User: How does this starting minibinder sit on its target, Ribonuclease P protein component 3?

Target: MNFYDFHIHSQFSEGGSSIEDITKRANLLGFKGICIAENLKNLNKIKSLRKNVLEVSEKMGIAILIGFEAETAEELKKLVGVRREYDVLLVKGYDLDLNRKAVQTKEVDILTHPEFNRKDSGFNHVMARLASKNNVAIEINFREILTSSKNTRSYICHNIRENIRLCKKFKVPLIISSGAVSHWQLKDPKILMSMGCLLDLELNEAKKALSETPMNIIKMIKERQSKEWIRPGVKIVR

Starting binder: SEEELDRLMRELASLVREARASNDLKEMDEIEIEVFSRIMMIVKLVGASEEDKNQLMDIFLDANLEKVEEVERQEANQ

Predicted complex (target, then binder):
């Protein structure tokens, strides 16, 4: 089974590791592909980033996707406007209005940790219906749990469990990621699956969150980037 | 049973100590998998409450966090 980690930060953003070090670690752990999440301010560097990514991907034999993580509604609007220039569109979860906009936006692939830095879950049944309709995946982020204090961890886990319950009820795709800010924080897929199970996922659901959900996002990327694709069954350019 | 749970908890603590003592990433990864295997056995066997699952999470994550922080600190000092 092919496993993916779609939320990793390199030294080009909030992380401390090179793309090469991250990719070596991901390859050792048996991941088939990864996504490096970048800030919008680095969009002007996309050409050099793609060159670096392609070099490392060819050397290591592992797929490397370039994602951008919107942190405001303005950033989200800008990234939607240039949707074909990168692979994965993430929205940084925490702000309720932004969380809501993310699940309303069909171009968004992932709403990250909607409960982050909140007392509540940051997510509700209306948002779950919208996420399901728009095929927006809701993230379970390992780093949020890893770096939490004991005083807040049970609280964070409770909120994640509530979001999982809603996603299961409304058939919202779930994605599990490391959230790594260094290559040391990447985790074996079995560990990530087990964390999901401690958060009340069934084992098959945890597997889908590391394989099927990322693979469906990759499929949508390929459809979006076809030069000749306008909509199913229609081609204009030869 | 309480006796079986106590034994599994002691085995878990021993595996966590072994992971913290390791300096080899592959060895650490393998021990971490064994740690989570024991955690899942405990949860399934005794039907752990939400609070018990949180405690099991805490045991692993606190030990793992200390190791990750130490390695990151060592790399930053190079």
């Amino acid at each position: 089974m092919n496993f993916y980690d779609f939320h990793i930060h390199s030294q080009f953003s909030e992380g401390g590791s090179s793309i090469e070090d991250i990719t070596k670690r991901a390859n050792l752990l048996g991941f088939k592909g990864i996504c490096i999440a970048e800030n919008l301010k680095n969009l002007n560097k996309i050409k050099s980033l793609r060159k670096n990514v392609l070099e490392v991907s060819e050397k290591m034999g592992i797929a490397i996707l370039i994602g951008f993580e919107a942190e405001t509604a303005e950033e989200l609007k800008k990234l939607v406007g240039v949707r074909r220039e990168y692979d994965v569109l993430l929205v940084k979860g925490y702000d309720l209005d932004l969380n809501r906009k993310a699940v309303q936006t069909k171009e968004v692939d992932i709403l990250t940790h909607p409960e982050f830095n909140r007392k509540d879950s940051g997510f509700n049944h209306v948002m779950a219906r919208l996420a399901s309709k728009n095929n927006v995946a809701i993230e379970i982020n390992f780093r949020e749990i890893l770096t939490s204090s004991k005083n807040t961890r049970s609280y964070i886990c409770h909120n994640i469990r509530e979001n999982i319950r809603l996603c299961k009820k409304f058939k919202v795709p779930l994605i599990i990621s490391s959230g790594a800010v260094s290559h040391w924080q990447l985790k074996d897929p079995k560990i990530l699956m087990s964390m999901g199970c401690l958060l009340d996922l069934e084992l098959n659901e945890a597997k889908k969150a590391l394989s099927e959900t990322p693979m469906n996002i990759i499929k949508m990327i390929k459809e979006r980037q076809s030069k000749e694709w306008i909509r199913p069954g229609v081609k204009i350019v030869r | 049973s309480e006796e079986e749970l106590d034994r599994l908890m002691r085995e878990l603590a021993s595996l966590v100590r072994e992971a913290r003592a390791s300096n080899d990433l592959k060895e650490m990864d393998e021990i971490e998998i064994e740690v989570f295997s024991r955690i899942m056995m405990i949860v399934k066997l005794v039907g752990a409450s939400e609070e018990d699952k949180n405690q099991l999470m805490d045991i692993f994550l606190d030990a793992n966090l200390e190791k990750v922080e130490e390695v990151e600190r060592q790399e930053a000092n190079q």

Advisor: It binds in the model through helices 2 and 3. Binder F36, I39, M40 and M57 cover a largely nonpolar patch around target I191, M195 and L198, while binder L61 and L65 meet target L146. Binder L25, V71, E72 and E75 gather around target W184, and salt bridges reach target residues including R25, R153, K187 and D200.

All structures and binding effects here are predictions, with no binder made or tested. Each candidate mutates the template, meaning the best design so far.

User: What happens with E32Y and E72K together?

Advisor: In helix 2, E32 forms a salt bridge with target K187 and touches I191; in helix 3, E72 hydrogen-bonds to target S182 and touches W184. Predicted binding is weaker. Y32 only grazes target I191, K72 keeps just the W184 contact, and binder E75 loses its hydrogen bond. The missing polar links may be responsible, though neither mutation can be singled out.

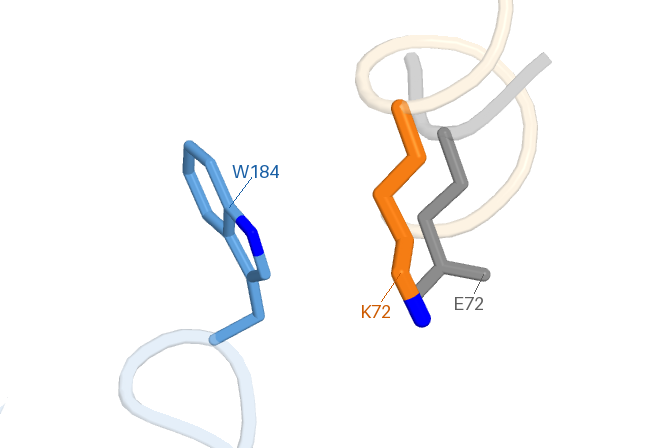
E72K beside target W184, with the old binder overlaid on the new pose, the old side chain gray, the new one orange and the target blue. Each close-up shows one of several predicted models, with close polar atoms joined by dashes; the description keeps to bonds found in a majority of the models.

User: And L25Q with F36L?

Advisor: Both lie in helix 2, L25 against target R25 and W184, and F36 against target I191 and S194. The pair is computed to be unfavorable. No reliable pose emerges, so lost hydrophobic packing is only a guess at the cause.

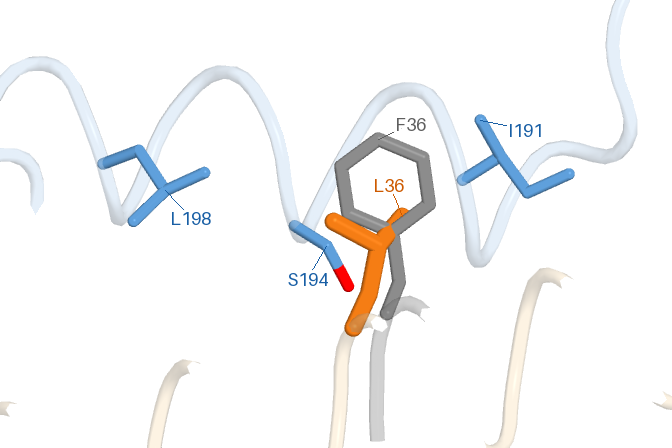
F36L with target I191, S194 and L198.

User: What does E75A do?

Advisor: E75, near the end of helix 3, rests on target W184 and hydrogen-bonds to it. Predicted binding is essentially unchanged, and the template stays. Alanine makes no consistent contact, suggesting that the glutamate's interactions add little.

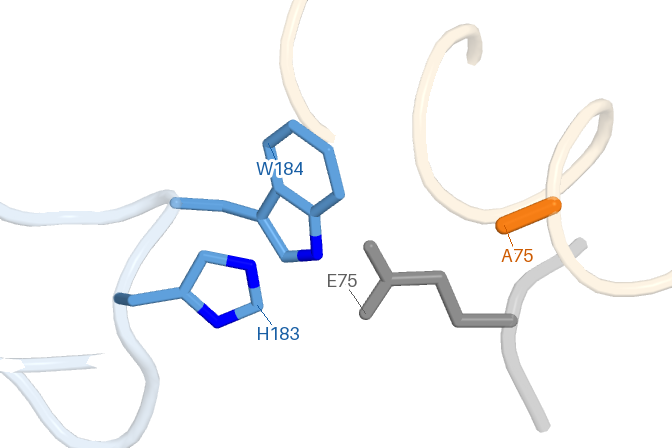
E75A with target H183 and W184.

User: How about L65F?

Advisor: L65 in helix 3 leans on target L146. Predicted binding is stronger, and this candidate becomes the template. F65 reaches both L146 and T147 on the target. The broader ring probably buries more surface, outweighing the loss of binder E50's salt bridge and some M57 packing.

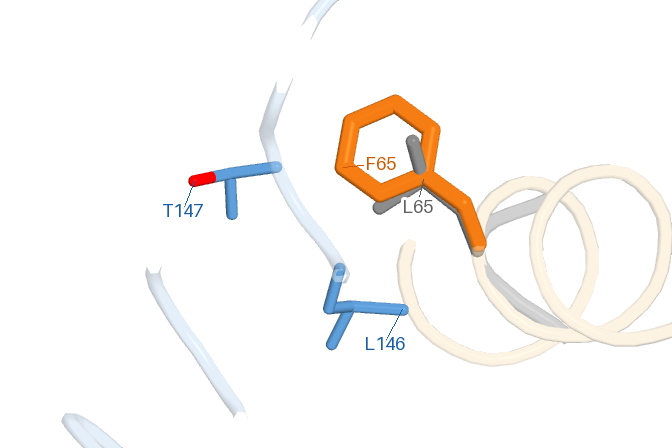
L65F with target L146 and T147.

User: What comes of E50M plus E75Y?

Advisor: At opposite ends of helix 3, E50 touches target R161 near the like-charged D200, and E75 touches target W184. The combination is computed to be strongly unfavorable. M50 stays against target R161, while Y75 hydrogen-bonds to target D21 and contacts H183 and W184. However, binder F36 and M40 leave target L198, and binder D62 loses a salt bridge to target R153. Those losses may outweigh the additions.

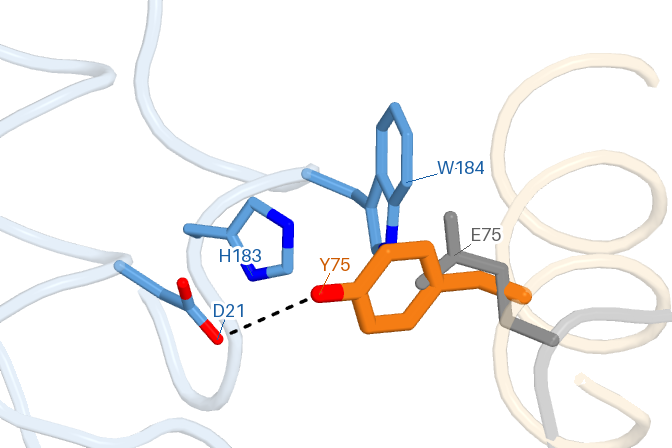
E75Y with target D21, H183 and W184.

User: What about D29Y?

Advisor: D29 in helix 2 pairs with the positive charge of target R25. Predicted binding becomes much weaker. Tyrosine lies against that arginine and hydrogen-bonds to it, but carries no charge. Binder L25, I33 and F36 each lose a contact, so the bulky ring may also disturb how the helix sits.

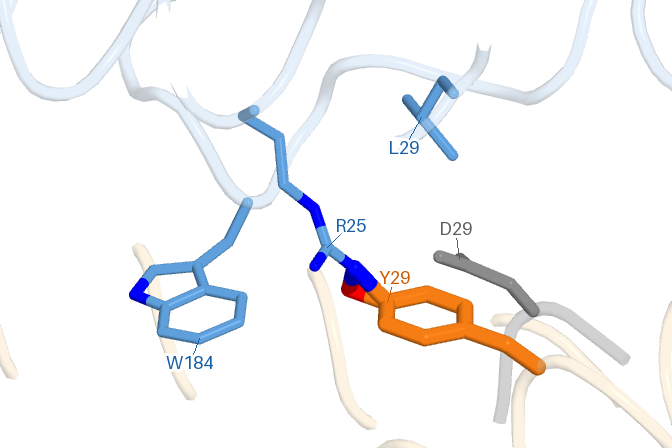
D29Y with target R25, L29 and W184.

User: How does F36Y fare?

Advisor: In this template, F36 sits against target I191, S194 and L198. Adding the hydroxyl is computed to be highly unfavorable. Y36 retains target I191 and S194, but both it and binder M40 lose target L198. A polar group is plausibly hard to accommodate in this greasy patch.

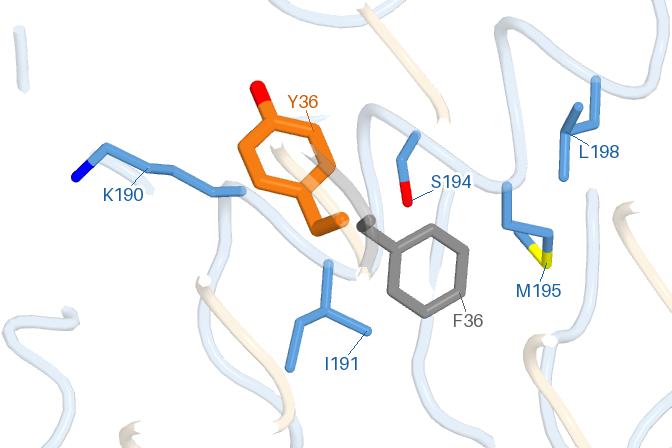
F36Y with target K190, I191, S194, M195 and L198.

User: And E50W?

Advisor: E50 lies along target R161, close to the negative D200. The candidate has weaker predicted binding. Tryptophan merely brushes target S154 and R161, so removing the charge repulsion seems insufficient when the replacement fits poorly.

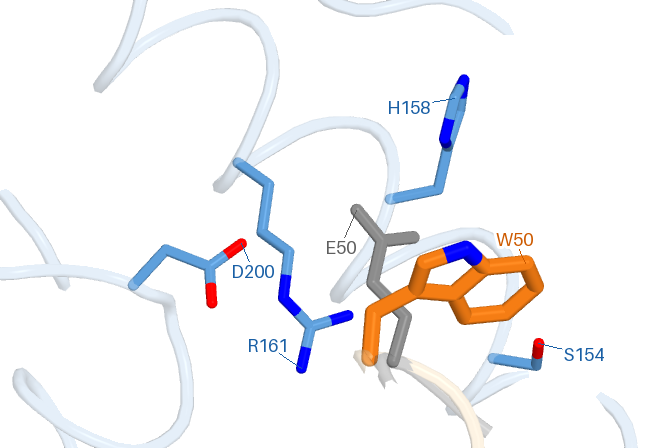
E50W with target S154, H158, R161 and D200.

User: What is the effect of D62Q?

Advisor: D62 in helix 3 forms a salt bridge with target R153 in the template. The mutation is computed to be unfavorable. Neutral glutamine finds no lasting partner, which suggests that the charge pair matters.

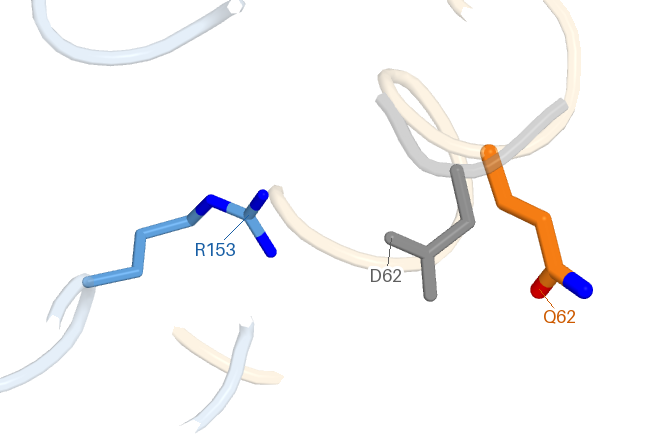
D62Q with target R153.

User: What does V71L change?

Advisor: V71 in helix 3 touches target W184. This mutation is computed to be favorable and joins L65F in the template. Leucine meets the same tryptophan. Its longer reach may fit the ring better, although the contacts alone do not explain the gain.

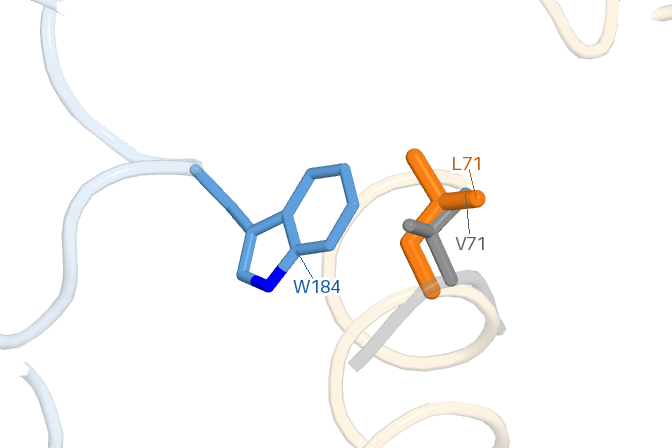
V71L with target W184.

User: How does D29Y behave on this template?

Advisor: D29 still has its salt bridge to target R25. Once more, predicted binding is far weaker. Tyrosine substitutes a hydrogen bond and packing, while binder L25 again loses target R25 and binder F36 loses target L198. The repetition supports the idea that a ring here unsettles helix 2.

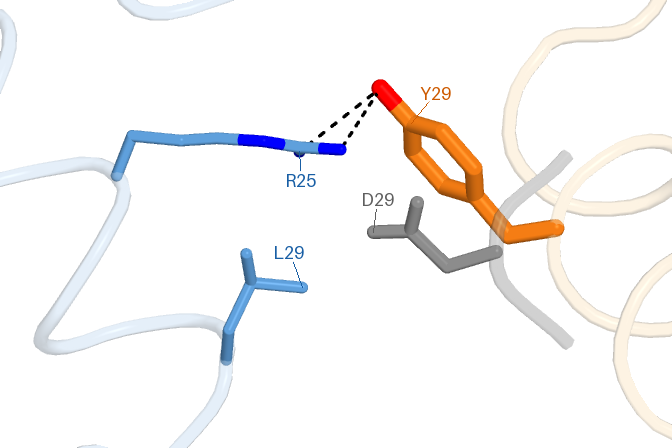
D29Y with target R25 and L29.

User: What about M40L?

Advisor: M40 in helix 2 contacts target C197 and L198. Binding is predicted to be stronger, so the template takes on L40. Leucine keeps target L198 and trades C197 for S194, while binder E50 gains a hydrogen bond to target H158. A branched, less flexible side chain may settle onto this surface more readily.

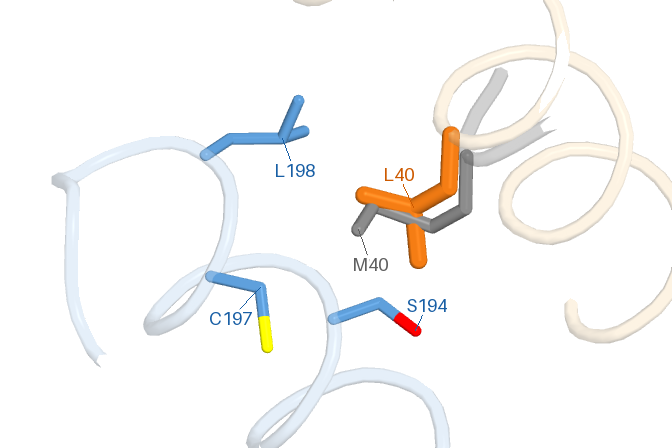
M40L with target S194, C197 and L198.

User: What if L25E and D29N come together?

Advisor: Binder L25 touches target R25 and W184, and binder D29 pairs with target R25 while touching target L29. The two are computed to be favorable, and both are carried forward. E25 takes over the salt bridge and still lies against target W184. N29 keeps target L29 and hydrogen-bonds to target D188. Moving the negative charge apparently satisfies the arginine while placing a neutral amide by the target's aspartate, though the separate contributions are unknown.

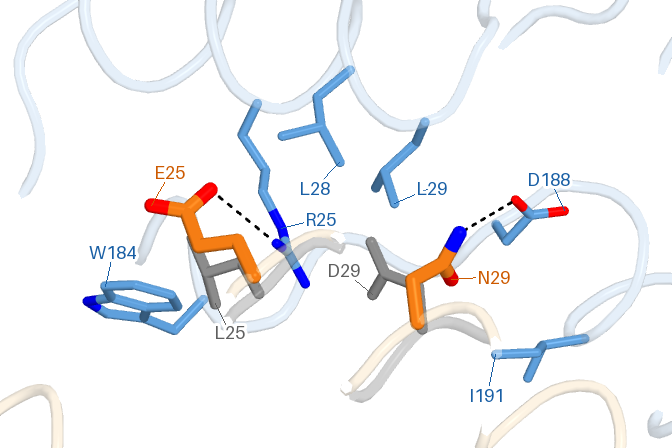
D29N and L25E with target R25, L28, L29, W184, D188 and I191.

User: And E50H with V68I?

Advisor: E50 hydrogen-bonds to target H158 and touches R161, still near D200; V68, also in helix 3, touches target W184. Predicted binding strengthens, and both enter the template. H50 keeps target R161 and hydrogen-bonds to D200, while I68 spans target W184 and Q185. The gain could come from exchanging repulsion for a hydrogen bond, from the extra packing, or from both.

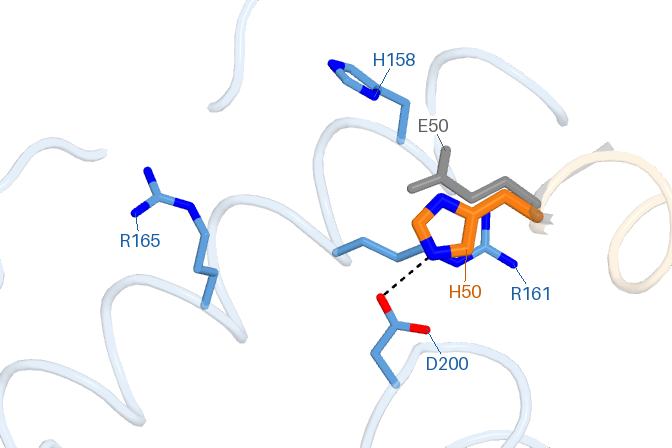
E50H with target H158, R161, R165 and D200.

User: What follows from N29E and I68V?

Advisor: N29 touches target L29 and hydrogen-bonds to D188, and I68 covers target W184 and Q185. Much weaker binding is predicted. E29 puts a negative charge beside target D188, V68 loses target Q185, and binder F36 and L40 come off target L198. Repulsion is a likely contributor, but its effect cannot be separated from that of the valine.

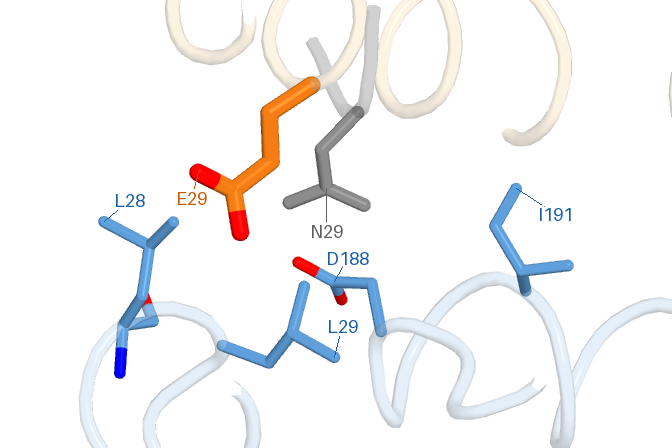
N29E with target L28, L29, D188 and I191.

User: How about N29F with E72K?

Advisor: N29 has its hydrogen bond to target D188, and E72 now hydrogen-bonds to target S182 and Q185. This candidate is computed to be very unfavorable. The binder shifts, F29 lies against target R25, binder E25 loses its salt bridge, and K72 has no stable contact. Both mutations remove hydrogen bonds, and either could drive the shift.

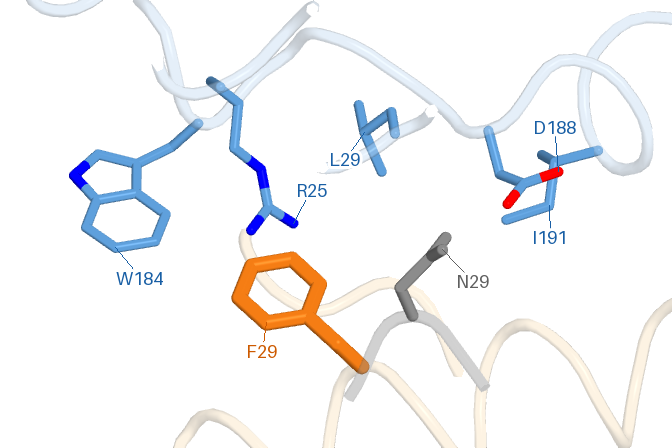
N29F with target R25, L29, W184, D188 and I191.

User: What do F36L and F60Y do together?

Advisor: F36 now contacts target I191, S194, M195 and L198, whereas F60 in helix 3 only skims target K187. Predicted binding stays about level, so the template is retained. L36 keeps only target S194, but Y60 reaches target F142, I191 and M195. A ring from the neighboring helix may make up for the one removed.

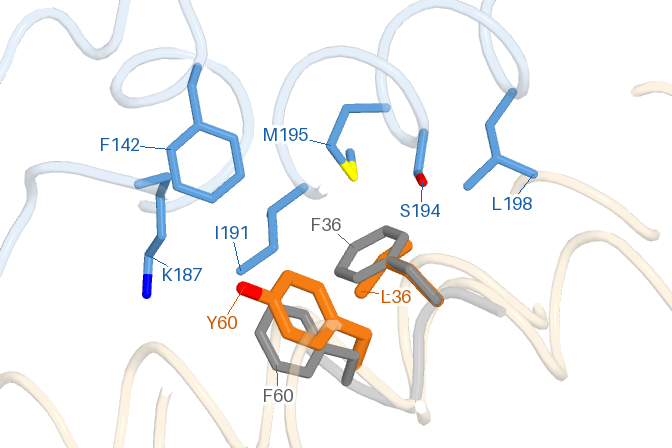
F36L and F60Y with target F142, K187, I191, S194, M195 and L198.

User: Which design is best overall?

Advisor: It is the template carrying L25E, D29N, M40L, E50H, L65F, V68I and V71L. Its predicted binding is much stronger than the starting design's, and its interface is modelled with confidence.

Final binder: SEEELDRLMRELASLVREARASNDEKEMNEIEIEVFSRILMIVKLVGASHEDKNQLMDIFLDANFEKIEELERQEANQ

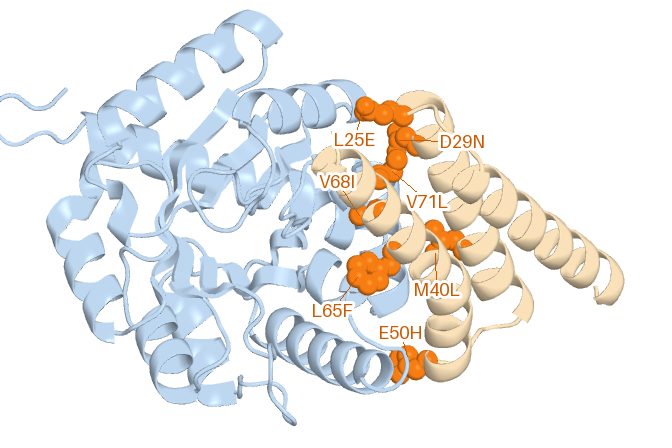
The final complex, with the target pale blue, the binder pale orange and side chains that differ from the start as orange spheres.

User: What does this target want from a binder?

Advisor: The predictions favor a nonpolar center, with binder I33, F36, I39, L40 and M57 covering the patch around target I191, M195 and L198. Every candidate with a large predicted drop loses some packing against target L198, although that contact also goes from position 36 without penalty when F36L comes with F60Y. Along helix 3, they favor L61 and an aromatic F65 over target L146, and leucine at 71 against target W184, with I68 alongside.

Around that center, they favor matched polar partners: binder E25 with target R25, a neutral N29 with target D188, H50 with target D200, and an acidic D62 with target R153. Binder E32 and E72 also seem worth keeping, while E75 appears dispensable. The evidence for E25, N29, E32, H50, I68 and E72 comes only from paired mutations.

The predictions argue against aromatic rings at binder position 29, tyrosine at 36, tryptophan at 50 and glutamine at 62. With less certainty, they also disfavor glutamate at 29 and lysine at 72.